A minibinder against a Phage-Barnase-EndoU-ColicinE5/D-RelE like nuclease 2 protein

The starting design was a helical minibinder of 94 residues that laid its second helix across several strands and nearby loops of its target. That target was a Phage-Barnase-EndoU-ColicinE5/D-RelE like nuclease 2 domain-containing protein, of which the sequence below may be a single domain.

Target: MELEEPVLKILRKKYQPSSFIETHCNRYDMAFKTDKEGDAIVLVLGRKDDTGHIKGERFTRRLRQMANGRIVKEYWEHKGKAS

Starting design: NSPDLRRVFNLLRKLAKGIDLKSEKDLKKFLAKHNKIETIAFLYADSDPENSKTWKKIAKKMKKADKKMKGKSLKKVEKIFLDMVKSLFEEFEN

Backbone model:
């Protein structure tokens, strides 16, 4: 399962460092943590129920070293269901 | 220990000190705060491997309490939540 471009645009922004951020994108609700640089590193994407839980899927930001050893490619790894 | 863990325990302590459910509106506000903290613990287990077991235990206890609270009176919800918080603090604060 791959993240759609509108979601990726939100995740690429800089945010308050070391923070928990809640927002939405089209029909999806999003909750994510930022690292000390303000970059999103873990995400729950889905729909909030009436008690505020996001029913959906978890993702973690990963870095992949390319074959040349210098280029690092970022991707979001699907980790399974949130709840 | 971890600044994030200290922050979450402080959020739990503040929520426990302020709990006084007198209406359905109060219950909704409380559940939103409780469930936000639960989501934090769940997410932070993935990003803090050194404390992953602790984050998972916090998330599990909060999820179990959330299930117990379902359909209960306001006073029962307060008791279930306060018992869960006490249990967490006894386990992690000696």
């Amino acid at each position: 399962m791959e993240l759609e471009e509108p979601v990726l645009k939100i995740l690429r922004k800089k945010y308050q460092p070391s923070s928990f951020i809640e927002t939405h994108c089209n029909r999806y609700d999003m909750a994510f943590k930022t690292d000390k640089e303000g970059d999103a590193i873990v995400l729950v994407l889905g729909r909030k129920d009436d008690t505020g839980h996001i029913k959906g899927e978890r993702f973690t930001r990963r870095l992949r070293q390319m074959a040349n050893g210098r280029i690092v490619k970022e991707y979001w790894e699907h980790k399974g269901k949130a709840s | 220990n971890s600044p994030d863990l200290r922050r979450v325990f402080n959020l739990l302590r503040k929520l426990a000190k302020g709990i006084d459910l007198k209406s359905e509106k109060d219950l909704k506000k409380f559940l939103a705060k409780h469930n936000k903290i639960e989501t934090i613990a769940f997410l932070y287990a993935d990003s803090d491997p050194e404390n992953s077991k602790t984050w998972k235990k916090i998330a599990k206890k909060m999820k179990k309490a959330d299930k117990k609270m379902k359909g209960k009176s306001l006073k029962k919800v307060e008791k279930i939540f306060l018992d869960m918080v006490k249990s967490l603090f006894e386990e992690f604060e000696n």

In the middle of the interface, the binder's Leu43 sat against a hydrophobic patch formed by the target's Phe20, Ala31, Phe32, Val42, Leu43 and Val44. Binder residues Lys36, Thr39 and Ile40 also gathered around target Phe20. Polar contacts bordered this core: the binder's Asn35 and Glu38 hydrogen-bonded to target Thr51 and His53 respectively, while its Asp4 and Asp46 formed salt bridges with target Lys33 and Arg58.

All structures and outcomes here were predicted by a model, so experiments might show something different. Each candidate added a mutation to the reference, meaning the best design up to that point, and was compared with it.

1. R7K left the modelled interaction about as strong as before. Arg7, on the binder's first helix, only grazed target Ser18, and lysine did the same while keeping the positive charge. Elsewhere, binder Leu43 lost some packing and Ser47 lost its hydrogen bond to target Lys33, at no clear cost. The starting design remained the reference.

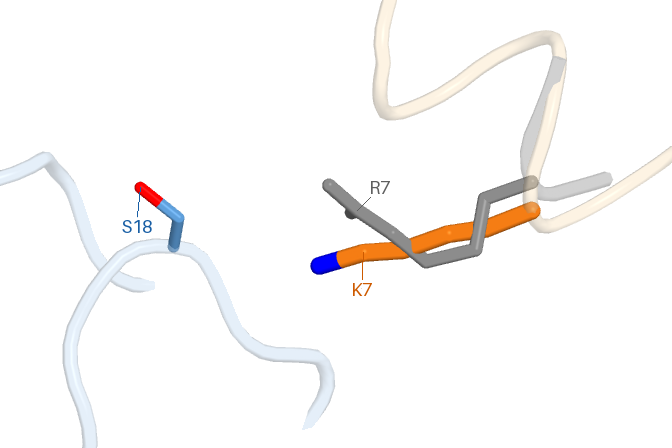
R7K beside target Ser18, with the old side chain in gray, the new one in orange and the target's residues in blue. Here and below, any dashes link polar atoms that lie close in one sampled model; the text follows the consensus of the predictions, so the two can differ.

2. With K36M, the modelled interaction got weaker. Lys36 on helix 2 had rested against target Phe20, but the methionine variant could not be placed on the target with confidence. Methionine offers a similarly long side chain without the charge, so the charged tip may have mattered, perhaps because target Glu22 lay nearby.

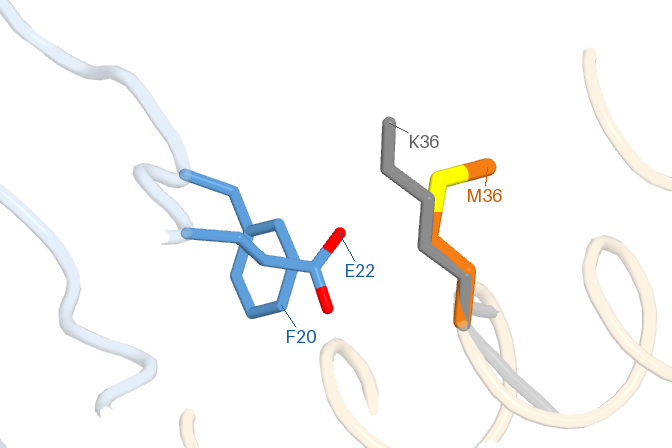
K36M laid onto the earlier design's pose, with target Phe20 and Glu22.

3. Y44F weakened the modelled interaction. The tyrosine on helix 2 had leaned on target Lys33, and the variant had no reliable pose. Only a hydroxyl group separates these side chains, which suggests that a polar tip suited this spot, although the contacts did not show why.

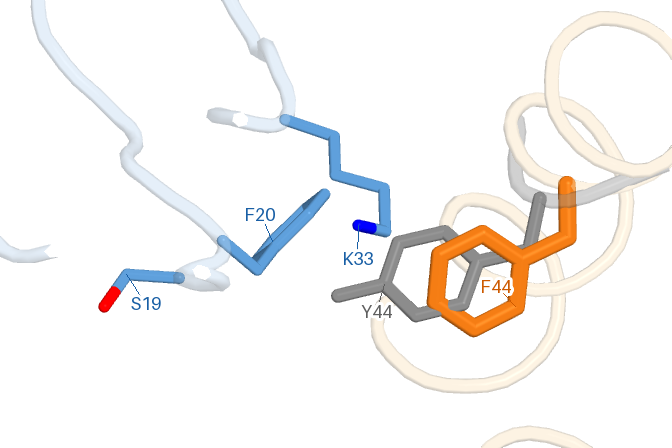
Y44F with target Ser19, Phe20 and Lys33.

4. S47Y also gave a weaker modelled interaction. Ser47 on helix 2 had hydrogen-bonded to target Lys33 while fitting against Ile41 and Val42. The variant's placement was uncertain, but a large aromatic ring plausibly lacked room in a space that held serine.

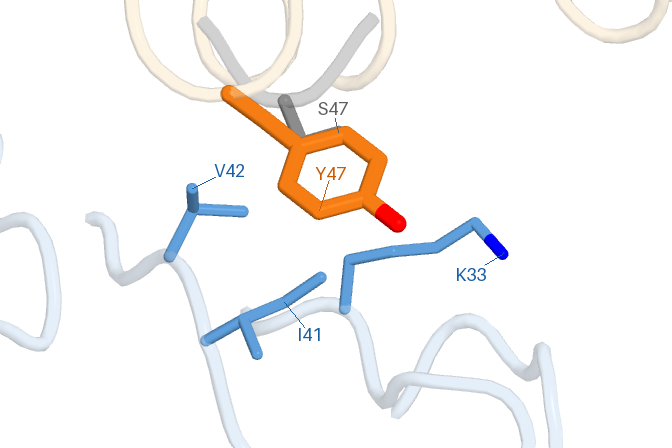
S47Y near target Lys33, Ile41 and Val42.

5. The next candidate carried T39I, and its modelled interaction was weaker. Thr39 on helix 2 had touched target Phe20, and no dependable arrangement emerged with isoleucine. A more hydrophobic residue might seem a natural partner for that ring, but the added bulk or the missing hydroxyl may have outweighed any benefit.

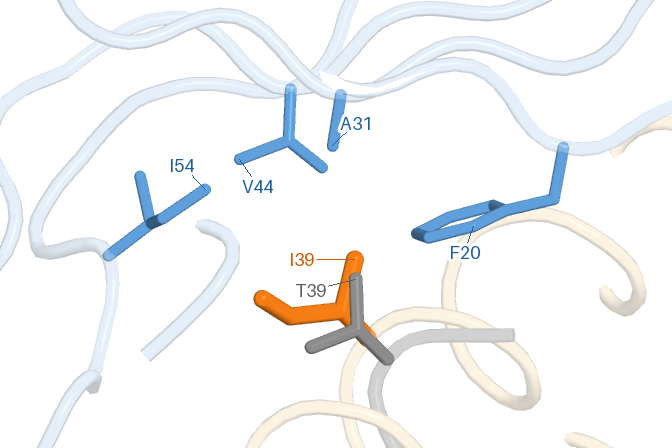
T39I among target Phe20, Ala31, Val44 and Ile54.

6. N35Y made the modelled interaction weaker. The binder's Asn35 had hydrogen-bonded to target Thr51, including its backbone, and lain against His53. Tyrosine cannot reproduce the compact donor and acceptor geometry of an amide, a likely reason why this variant found no convincing pose.

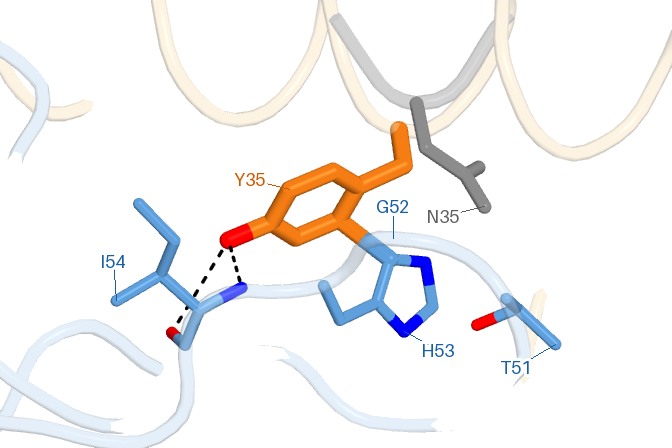
N35Y alongside the target stretch from Thr51 to Ile54.

7. After F42D, the modelled interaction was essentially unchanged. Phe42 on helix 2 had packed against target Arg58 and Ala82, whereas aspartate hydrogen-bonded to target Ser83. Either the new bond compensated for the lost packing or the ring had contributed little. The starting design was still the reference.

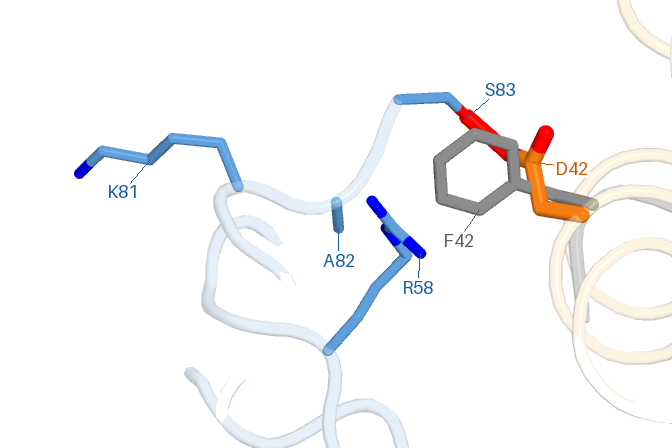
F42D with target Arg58, Lys81, Ala82 and Ser83.

8. A32H strengthened the modelled interaction. Ala32 on helix 2 had scarcely reached target Thr51. Histidine hydrogen-bonded to the backbone of target Asp50 and settled against Thr51 and Gly52, so its longer reach and polar ring probably secured a loop that alanine could hardly use. Elsewhere, binder Tyr44 gained contact with target Phe20, while binder Leu43 lost contact with target Ala31 and binder Ser47 lost its bond to Lys33. This candidate became the reference.

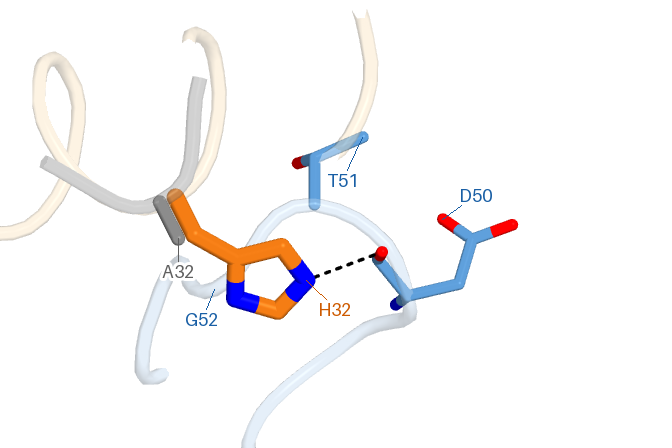
A32H at the target loop of Asp50, Thr51 and Gly52.

9. N35Y, now tried with His32 in place, made the modelled interaction much weaker. In this reference, binder Asn35 hydrogen-bonded to target His53 as well as Thr51. Tyrosine again left the pose in doubt, suggesting that the neighbouring histidine could not substitute for the asparagine's hold on the loop.

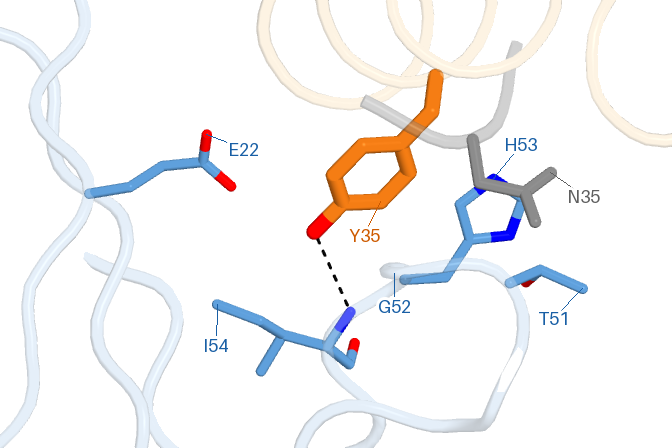
N35Y with target Glu22 and the stretch from Thr51 to Ile54.

10. D83E made no appreciable difference to the modelled interaction. Neither aspartate nor glutamate kept a steady contact with the target from this position on helix 4, and the charge stayed the same. The mutation was not kept.

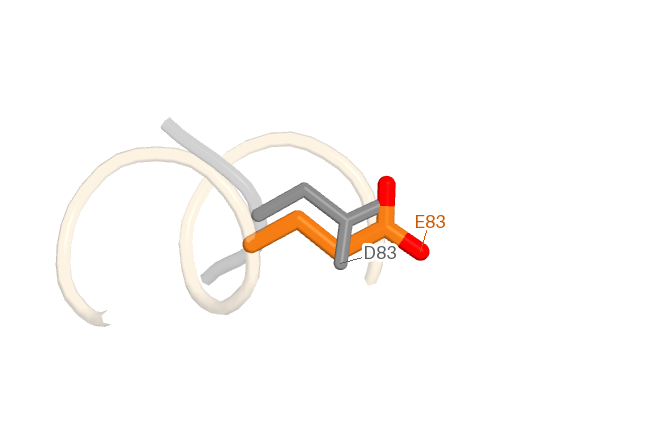
D83E on the binder, with no target residue close enough to be drawn.

11. With D4E, the modelled interaction became far weaker. Asp4 on helix 1 had formed a salt bridge with target Lys33, and the glutamate variant could not be positioned reliably. The same swap had been harmless away from the interface. Here, the extra methylene may have put the charge in the wrong place for its partner.

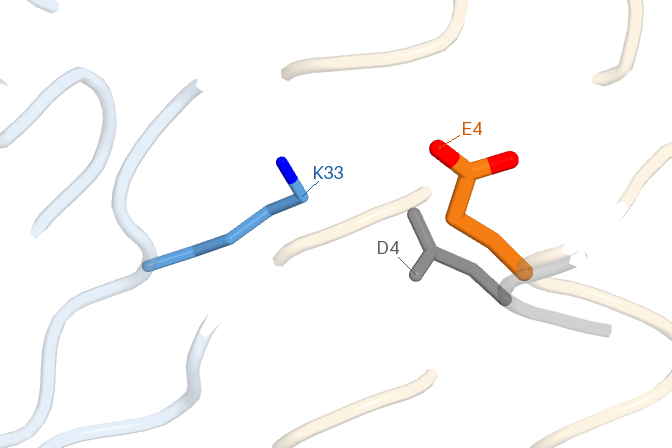
D4E next to target Lys33.

12. I40V resulted in a weaker modelled interaction. Valine still met target Phe20 from helix 2, but binder Tyr44 lost contact with that ring, and binder Lys36 lost the salt bridge it made to target Glu22 in the reference. Binder Leu43 did regain contact with target Ala31. Shortening the side chain probably loosened the fit around Phe20.

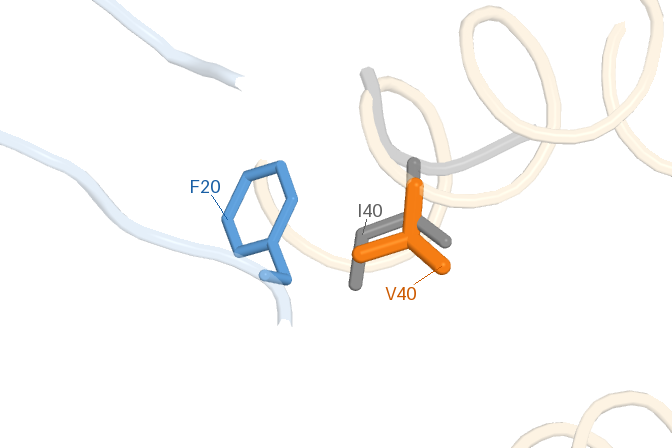
I40V beside target Phe20.

13. F42I made the modelled interaction much stronger. In the reference, binder Phe42 only brushed target Arg58, Ala82 and Ser83, whereas isoleucine packed against Arg58. Binder Leu43 recovered its contact with target Ala31 and binder Ser47 its bond to Lys33, although Tyr44 no longer leaned on target Phe20. A compact, branched hydrophobe may have seated the helix better than either the bulky ring or the charged aspartate tried on the starting design. The reference now carried A32H+F42I.

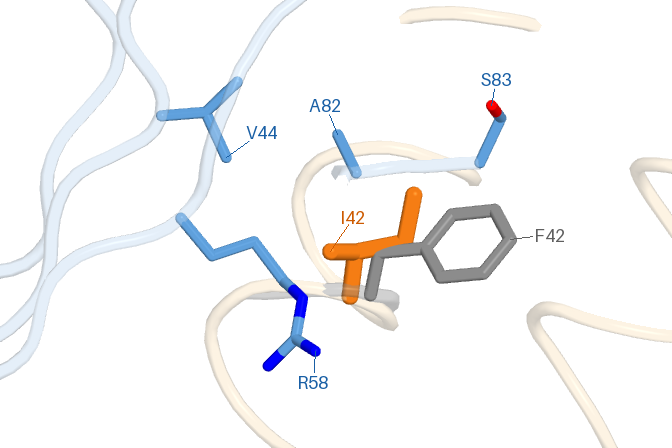
F42I among target Val44, Arg58, Ala82 and Ser83.

14. The modelled interaction held roughly level with E38D. The shorter aspartate preserved the hydrogen bond from helix 2 to target His53, so this contact seemed to tolerate either length of acid. The reference kept glutamate.

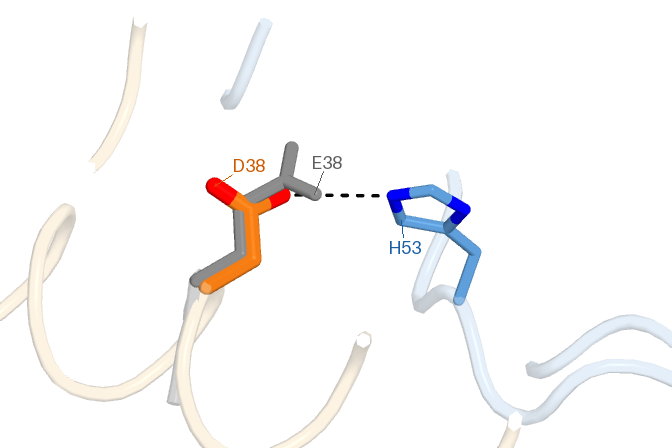
E38D next to target His53.

15. N35T weakened the modelled interaction sharply. Threonine kept the hydrogen bond to the backbone of target Thr51 and lay against Gly52 and His53, but it lacked asparagine's other bonds to Thr51 and His53. Binder Leu31 and His32 also lost their packing against target Thr51 and Gly52 respectively. With both a larger and a shorter replacement faring poorly, the site appeared to depend on the amide's particular reach and bonding pattern.

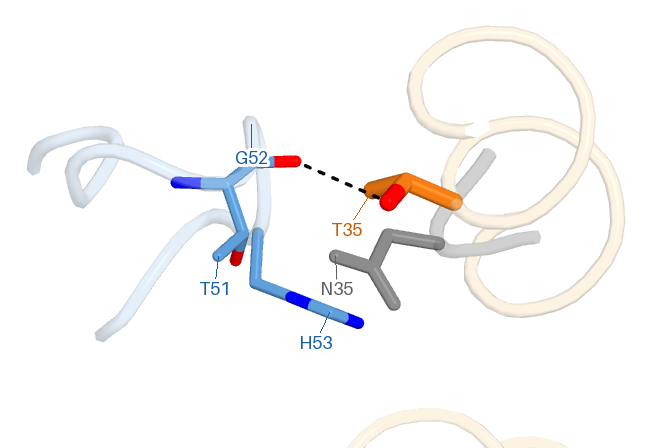
N35T with target Thr51, Gly52 and His53.

16. With D66R, the modelled interaction got stronger. Asp66 on helix 3 had made only glancing contact with target His53, while the longer arginine lay against it. Binder Lys28 gained a salt bridge to target Asp50, and binder His32 formed a backbone-to-backbone hydrogen bond with target Thr51. In exchange, the binder's Asn35 and Glu38 lost their bonds to His53. The benefit may have come from arginine's packing, the firmer hold on the loop, or both. The mutation was carried forward.

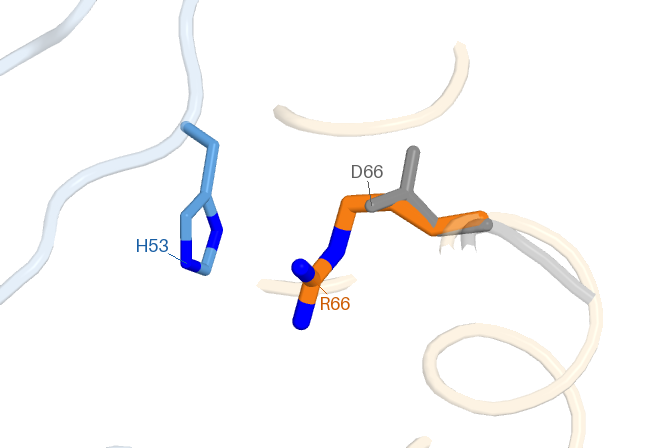
D66R beside target His53.

17. K63D left the modelled interaction about the same. Lys63 on helix 3 had rested on target Ser83, which aspartate only skimmed. Neither that contact nor the charge seemed to matter much at this edge of the interface, and the reference stayed as it was.

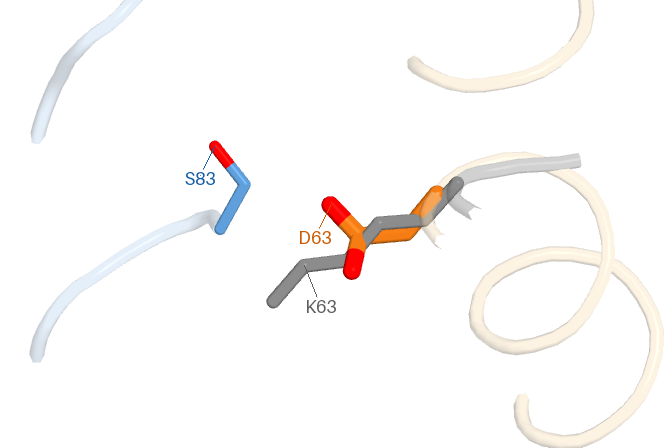
K63D near target Ser83.

The best design overall carried A32H+F42I+D66R. Its interface was predicted with confidence, and its modelled interaction was much stronger than that of the starting design.

Final design: NSPDLRRVFNLLRKLAKGIDLKSEKDLKKFLHKHNKIETIAILYADSDPENSKTWKKIAKKMKKARKKMKGKSLKKVEKIFLDMVKSLFEEFEN

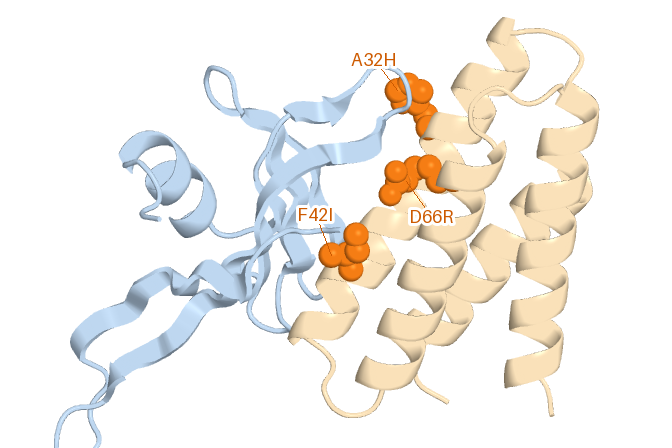
The final complex, with the target in pale blue, the binder in pale orange and the side chains that differ from the start as orange spheres.

Against this target, the predictions favored a helix with a closely fitted hydrophobic centre. Binder Leu43 covered the patch on the strands, while Lys36, Thr39 and Ile40 surrounded target Phe20. At binder position 42, isoleucine against target Arg58 was much preferred to phenylalanine.

Around that centre, they favored polar side chains of the proper length. The target stretch from Asp50 to His53 was best served by the binder's His32 and Asn35, both able to hydrogen-bond to its backbone, with Arg66 reaching over from helix 3. Target Lys33 was met by the binder's short, acidic Asp4, together with Tyr44 and the small Ser47. Binder Asp46 kept its salt bridge to target Arg58, although, like binder Leu43, it was never varied.

The predictions argued against adding bulk at binder positions 39 and 47, shortening Ile40, lengthening Asp4, replacing Asn35, or removing the charge of Lys36 or the hydroxyl of Tyr44. Positions 7, 38, 63 and 83 tolerated the mutations tried, whereas near target Phe20, Lys33 and Thr51 even conservative changes could weaken the modelled interaction.